The target is a DNA-binding MarR family transcriptional regulator from the Terrabacteria group.

Target sequence: MTTSKRRRIPTRRELDIWRGHIETYDILRNRVETRLHRDSQLSTGDYRVLLALSEAEDHTLRSSTLAAHIEWERSRLSGHLGRMEKRGLVRREPCAEDARGSQVVLTEEGARAFHASTVPHLQAIKEIFVDAFTDEQLDVLGEATTALRAHLGLPPVVPGGKSPRPENRTSEA

Starting nanobody, numbered sequentially along the chain: QLQLVESGGGLVQAGGSMRLSCAASRNVINRLVGWHRQAPGKQRELVAKIILDITNYADSVKGRFTISRDNTKNTVYLQMNSLKVEDTAVYYCAAIAPIDPPSYWGQGTQVTVSS

This is the structural model for those sequences.
Amino acid sequence: MTTSKRRRIPTRRELDIWRGHIETYDILRNRVETRLHRDSQLSTGDYRVLLALSEAEDHTLRSSTLAAHIEWERSRLSGHLGRMEKRGLVRREPCAEDARGSQVVLTEEGARAFHASTVPHLQAIKEIFVDAFTDEQLDVLGEATTALRAHLGLPPVVPGGKSPRPENRTSEA
Amino acid sequence: QLQLVESGGGLVQAGGSMRLSCAASRNVINRLVGWHRQAPGKQRELVAKIILDITNYADSVKGRFTISRDNTKNTVYLQMNSLKVEDTAVYYCAAIAPIDPPSYWGQGTQVTVSS
């Protein structure tokens, strides 16, 4: 009977913490994306596609495999790839043995643009986010993030995690 | 899914040298690849990291440890020289991209430095 009788909504303090977190996260995300665009002329969507292709065999993935890898709907990916292709970052080709499918190939320009973006992107994250904190504050933030991810049934985030693999073997749904 | 496998750990006397290997199942040149270590009763700490040709080290290992990579083998190395008893730990490699979760970790390899 005890837990079902507890308060059902956040306190004023808890709500203020929540609002601060959400508002700051929105601003942070926008600033990181703005820096990626300014420094490298890439969106976060461009970055995810380019990373997946750069890691693939022969820098090539079937479009369906790429969509699954970055967890995008096929139609969203198709439109995005069209814009990237116009910019010369990728090329789409029919599969040689399967006219029903298509494959996405990283171009030399796409590889060059992605390679050149890697360090500036990490520097932007350091400047915008990491540099705001002491090492102790980063540790506390990592602990809080780990607790929230566990509560949501998500795998832990490095480093501060105790497990070298996802924590939850049985889905928490 | 990216797989990482560490190897090369073992027992070594203080002052000795050892090289650890982190073999990746595919190209990781554009990920931040790091070596971390966890001593008994302590939290996991970053030791060295590499992205492209840029390297960085924890103060406790600067001048003694060198991180490097061989992209033809998809392997990242940690050369550890002038080993101290305080370097005793399980060493893990990790590959991280800032936007593309999840992070990938190896199983770890034990390094034991005896006096």
């Amino acid at each position: 009977m005890t837990t079902s009788k507890r308060r059902r909504i956040p306190t004023r303090r808890e709500l203020d913490i929540w609002r601060g977190h959400i508002e700051t996260y929105d601003i942070l995300r926008n600033r990181v994306e703005t820096r990626l665009h300014r420094d490298s002329q890439l969106s976060t969507g461009d970055y995810r596609v380019l990373l997946a292709l750069s890691e693939a065999e022969d820098h090539t993935l079937r479009s369906s495999t790429l969509a699954a890898h970055i967890e995008w709907e096929r139609s969203r990916l198709s439109g995005h790839l069209g814009r990237m292709e116009k910019r010369g970052l990728v090329r789409r080709e029919p599969c040689a043995e399967d006219a029903r499918g298509s494959q996405v190939v990283l171009t030399e320009e796409g590889a060059r643009a992605f390679h050149a973006s890697t360090v500036p992107h990490l520097q932007a994250i350091k400047e915008i986010f990491v540099d705001a904190f002491t090492d102790e504050q980063l540790d506390v933030l990592g602990e809080a993030t780990t607790a929230l991810r566990a509560h949501l049934g998500l795998p832990p985030v490095v480093p501060g995690g105790k497990s070298p693999r996802p924590e939850n073997r049985t889905s928490e749904a | 899914q990216l797989q990482l496998v560490e190897s090369g750990g073992g027992l070594v006397q203080a002052g000795g040298s050892m090289r650890l290997s982190c073999a990746a199942s595919r190209n990781v040149i554009n990920r931040l690849v790091g070596w971390h270590r966890q001593a008994p009763g302590k939290q996991r700490e970053l030791v060295a990291k590499i992205i492209l040709d840029i390297t960085n080290y924890a103060d406790s290992v600067k001048g003694r440890f060198t991180i490097s990579r061989d992209n033809t083998k998809n392997t990242v190395y940690l050369q550890m020289n002038s080993l101290k008893v305080e370097d005793t730990a399980v060493y893990y490699c990790a590959a991280i991209a800032p936007i593309d979760p999840p992070s990938y970790w190896g199983q770890g390899t034990q390094v034991t430095v005896s006096s």

All structures and binding outcomes here are computed, not measured.

## Step 1: N30H

The binder's N30, in CDR1, lies against target F114 and hydrogen-bonds to T118. Histidine brings a large predicted gain, and this variant becomes the template, the design on which further substitutions are made. H30 keeps the F114 contact but bonds to target H115 instead, and in the shifted pose binder L52 reaches T118. The ring probably suits this helical patch because it offers both a flat packing surface and a hydrogen bond.

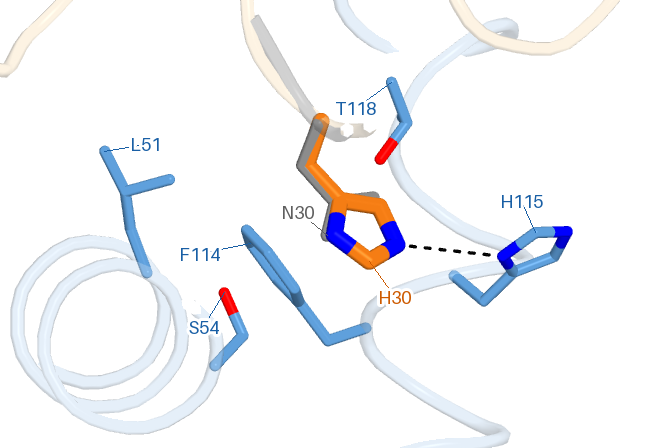
N30H with target L51, S54, F114, H115 and T118, showing the old side chain in gray, the new one in orange and target residues in blue. Throughout, dashed lines are the polar contacts of just the one model drawn; the text follows the consensus of the predictions, so the two can differ.

## Step 2: P98V

In the template, P98 of CDR3 rests on target L122 and I125. With valine the binder is less likely to bind, by the model, so proline stays. V98 keeps both neighbors and adds target H121, so lost contact is not the explanation. Proline may instead hold the loop in a useful shape.

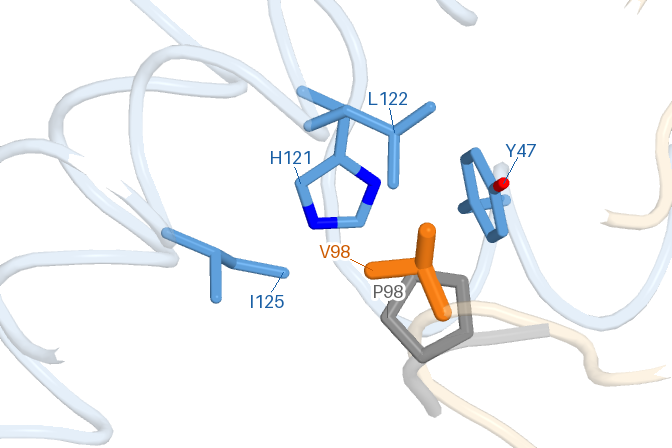
P98V beside target Y47, H121, L122 and I125.

## Step 3: I99L/P102R

Within CDR3, I99 contacts target T44, Y47 and H121, while P102 has no consistent partner. The pair yields a predicted gain and is carried forward. L99 meets the same residues as isoleucine, and R102 lies against target H69, with hydrogen bonds that include its backbone. Either a better fit of leucine or the new polar contact could be responsible.

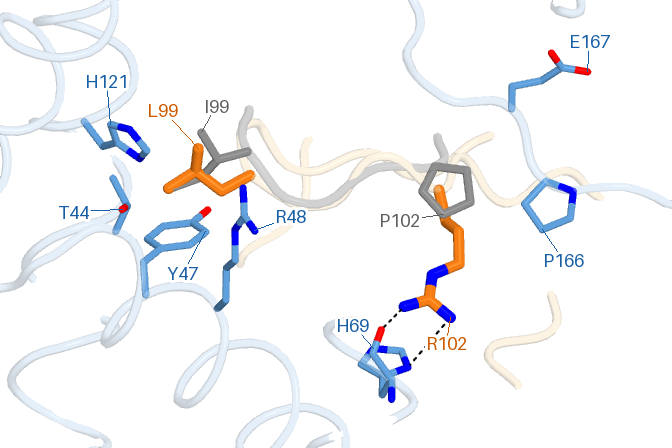
I99L/P102R with target T44, Y47, R48, H69, H121, P166 and E167.

## Step 4: R31L/I51V

R31 in CDR1 forms a salt bridge with target E55, and I51 in CDR2 sits on target T118 and L122. The result is a large predicted loss, and the template is kept. The model cannot place this variant reliably. Leucine removes the charge that pairs with E55 and valine shortens a hydrophobic side chain, so either or both may be costly.

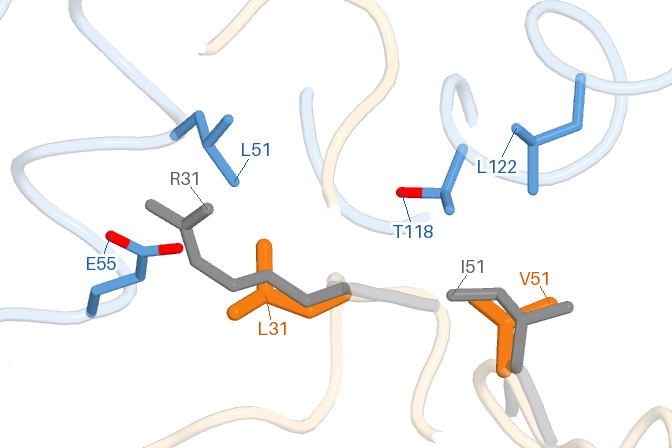
R31L/I51V with target L51, E55, T118 and L122.

## Step 5: L99F/R102E

Binder L99 touches target T44, Y47 and H121, while R102 bonds to H69. Replacing both gives a predicted loss, and neither substitution is retained. F99 trades Y47 for target R48, to which its backbone hydrogen-bonds, and E102 has no lasting contact. The shifted pose pairs binder R26 with E55, N27 with the S54 backbone and P98 with Y47, evidently without compensating. The bulkier ring, the reversed charge or both could be at fault.

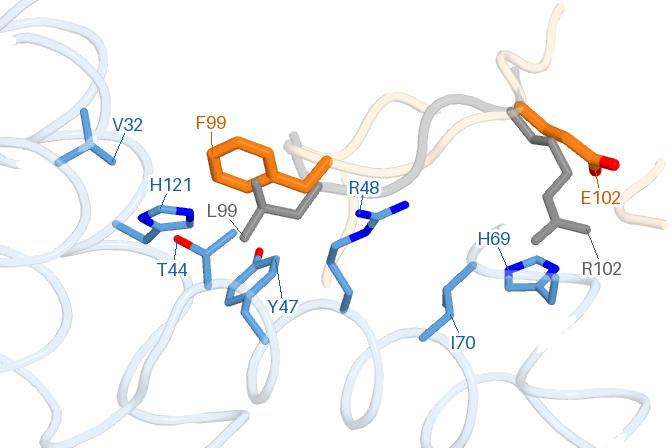
L99F/R102E among target T44, Y47, R48, H69 and H121.

## Step 6: P101F

P101 in CDR3 makes no persistent contact with the target. Phenylalanine leaves predicted binding about level, and the template keeps proline. The new ring finds no partner either, which suggests that hydrophobic surface here has little to bury against.

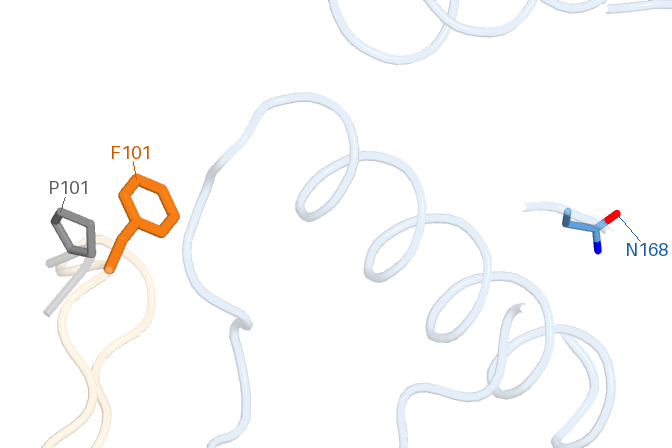
P101F with target N168.

## Step 7: R102K

Lysine replaces the CDR3 arginine that bonds to target H69. By the model, the variant is about as likely to bind, and R102 stays. K102 keeps the positive charge but loses the hold on H69. That contact therefore seems dispensable, which cautions against crediting it with the gain in step 3.

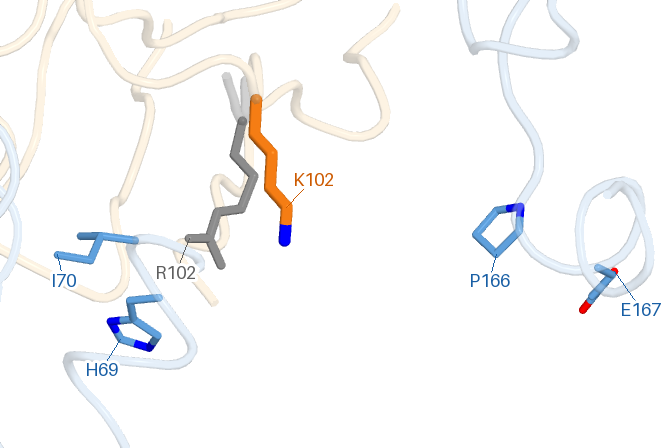
R102K near target H69, I70, P166 and E167.

## Step 8: S103L

S103, late in CDR3, has no regular target partner. The prediction is essentially unchanged with leucine, which is not adopted. L103 does reach target V158 and P159, but they lie in a loop toward the chain's end, where extra packing may be worth little.

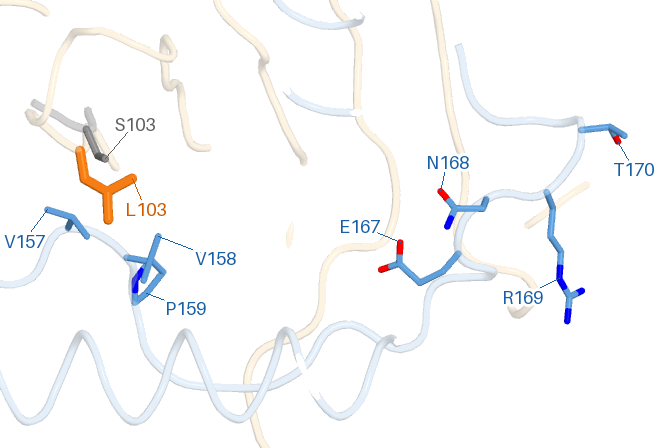
S103L with target V157 to P159 and E167 to T170.

## Step 9: I51Y

The binder's I51 nestles against target T118 and L122. Tyrosine makes the design far less likely to bind, by the model, and is dropped. Y51 keeps both contacts, adds V119 and hydrogen-bonds to T118. As the pose moves, binder N27, H30 and L99 gain contacts while L52 loses T118. The longer contact list does not explain the loss; possibly the large ring forces a poorer fit against the helix.

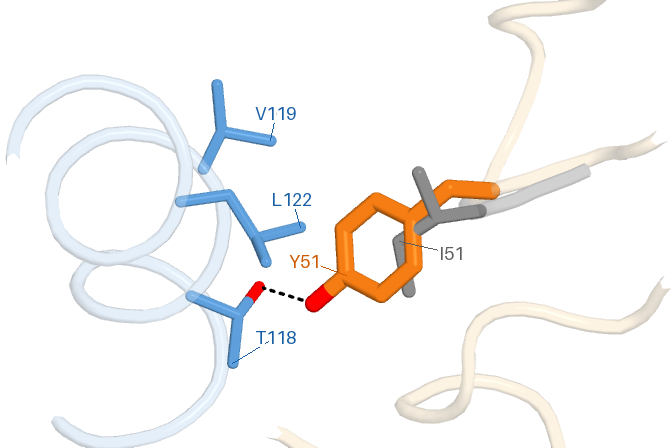
I51Y against target T118, V119 and L122.

## Step 10: S103D

Aspartate replaces binder S103, which does not engage the target. There is no appreciable predicted change, and serine remains. D103 is also unpartnered, although the shifted pose lets binder R26 form a salt bridge with target E57. Together with step 8, this suggests a tolerant position.

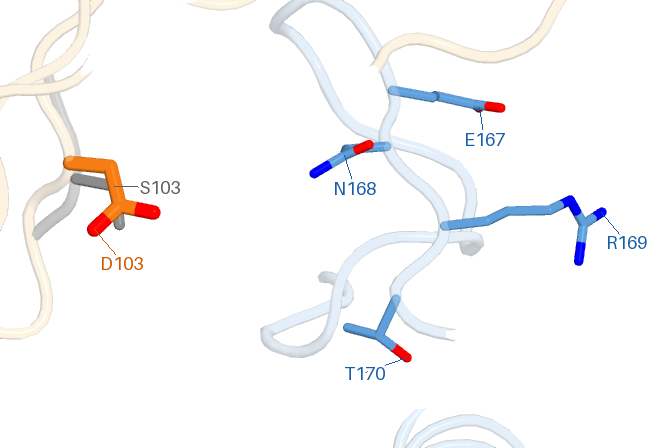
S103D with target E167, N168, R169 and T170.

## Step 11: R31K/S103D

Binder R31 pairs with target E55, while S103 is free of stable contacts. A large predicted loss follows, leaving the template as it is. K31 still makes the salt bridge and D103 only grazes target V158. Elsewhere, binder L99 gains target R48, and binder D100 comes close to the like-charged E55.

Since S103D alone is neutral, R31K is the likelier cause, though a combined effect is possible. Arginine's broad guanidinium group may set a geometry that lysine cannot, keeping the two acids apart.

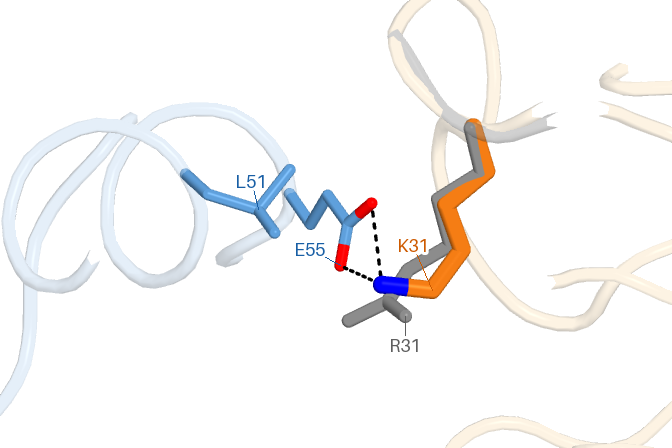
R31K with target L51 and E55.

## Step 12: N27R

N27 in CDR1 only brushes target S54 and E55. Predicted binding holds steady with arginine, which is not carried forward. R27 hydrogen-bonds to the backbone of target S54 and A56, but these bonds may merely repay the cost of ordering and desolvating a long side chain.

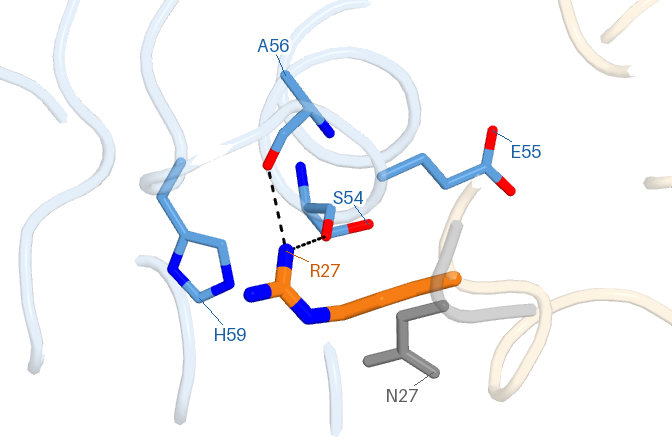
N27R beside target S54, E55, A56 and H59.

## Step 13: I96Y

I96, early in CDR3, has no sustained target contact. The model finds the tyrosine variant about equally likely to bind, so isoleucine stays. Y96 gains no partner, which probably accounts for the result. A new hydrogen bond from binder framework R44 to the backbone of target P159 brings no evident benefit.

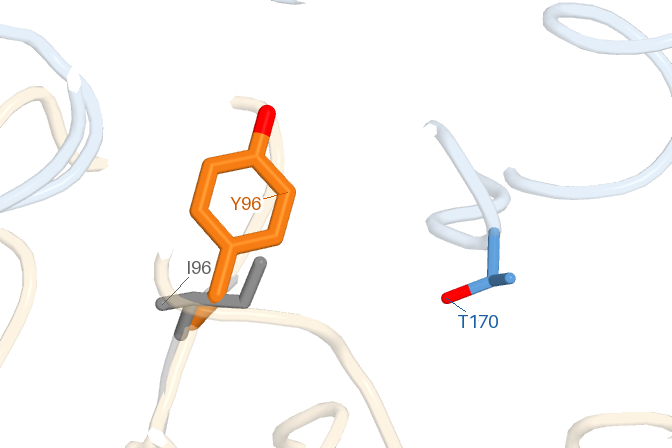
I96Y with target T170.

## Step 14: D100L

D100 in CDR3 makes only glancing contact with target L51. Leucine produces a large predicted loss and is discarded. L100 packs against target R48 and L51, but the pose changes and binder R102 loses its hydrogen bonds to H69. Given step 7, those bonds are unlikely to be the whole reason. Aspartate may support the loop's shape or complement the positive charge of nearby R48.

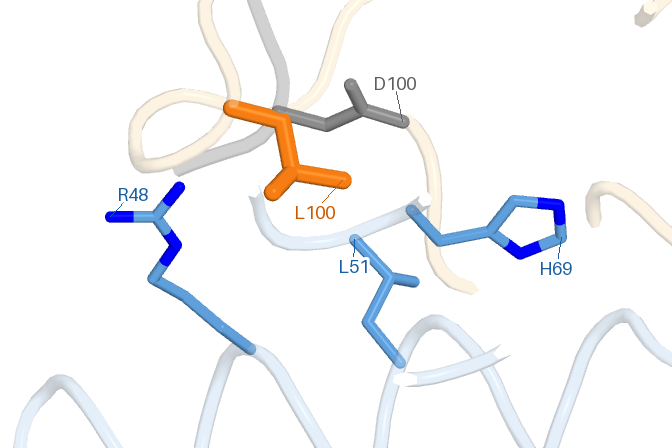
D100L among target R48, L51 and H69.

## Step 15: R31E/L99K

Binder R31 bridges to target E55, and L99 lies among T44, Y47 and H121. By the model, the double substitution is far less likely to bind, and it is set aside. No dependable pose emerges. E31 would plausibly repel E55, and K99 would put a charge where leucine packs, but their effects cannot be separated.

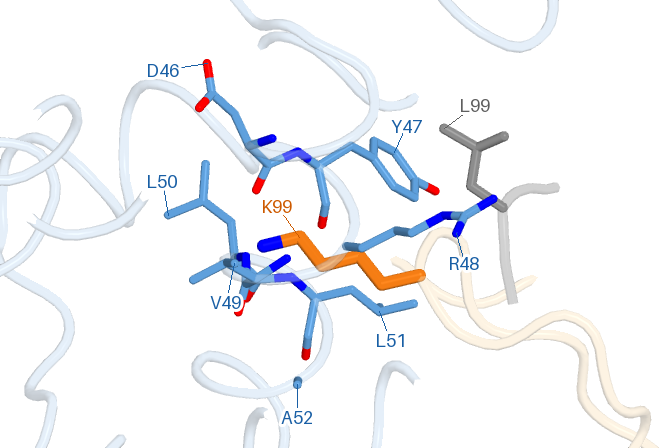
L99K, with the variant laid onto the template's pose, beside target D46 to A52.

## Step 16: L52F

L52 in CDR2 leans on target H115 and T118. Phenylalanine gives a predicted gain and joins the template. F52 keeps both contacts and extends to target V119, so the broader ring probably covers this helical face more fully.

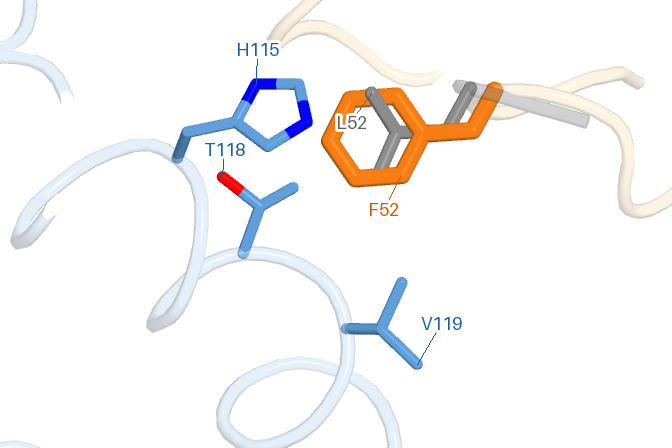
L52F against target H115, T118 and V119.

## The resulting design and what the target favors

The best design of the series carries N30H/L52F/I99L/P102R. It has a confidently modelled interface and represents a large predicted gain over the start.

Final sequence: QLQLVESGGGLVQAGGSMRLSCAASRNVIHRLVGWHRQAPGKQRELVAKIIFDITNYADSVKGRFTISRDNTKNTVYLQMNSLKVEDTAVYYCAAIAPLDPRSYWGQGTQVTVSS

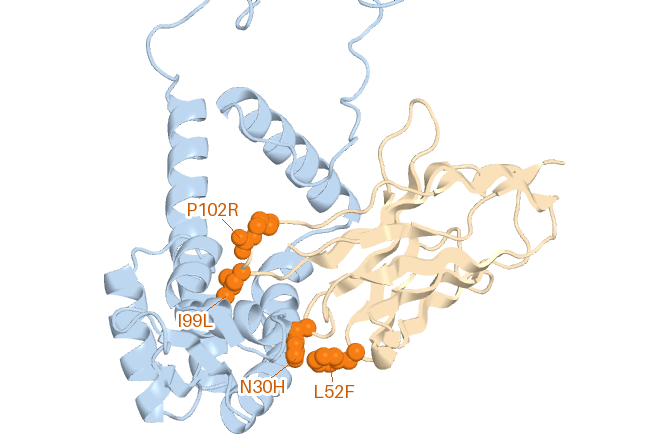
The whole final complex, with the target in pale blue, the binder in pale orange and side chains that differ from the start as orange spheres.

The predictions favor a binder that covers the target's helical surface from F114 to I125 with well-fitted, mostly nonpolar side chains. On the binder, that means histidine at 30, isoleucine at 51, phenylalanine at 52 and proline at 98, with I54 also touching target V119. Binder L99 extends the patch to target T44 and Y47, although its gain is seen only together with R102. Framework residues Q38, Q43, R44 and W105 meet the target loop from V158 to K162, but their importance is untested.

Among the binder's charged residues, the predictions favor arginine at 31, facing target E55, and aspartate at 100 despite its sparse contacts. Either arginine or lysine serves at 102. The substitutions tried at 27, 96, 101 and 103 make little difference, even when they add contacts.

The model disfavors tyrosine at 51, valine at 98 and leucine at 100. Every variant that replaces R31, even with lysine, shows a large predicted loss, though each carries a second substitution. Phenylalanine or lysine at 99 and glutamate at 102 also deserve caution, since they appear only in pairs predicted to bind less well.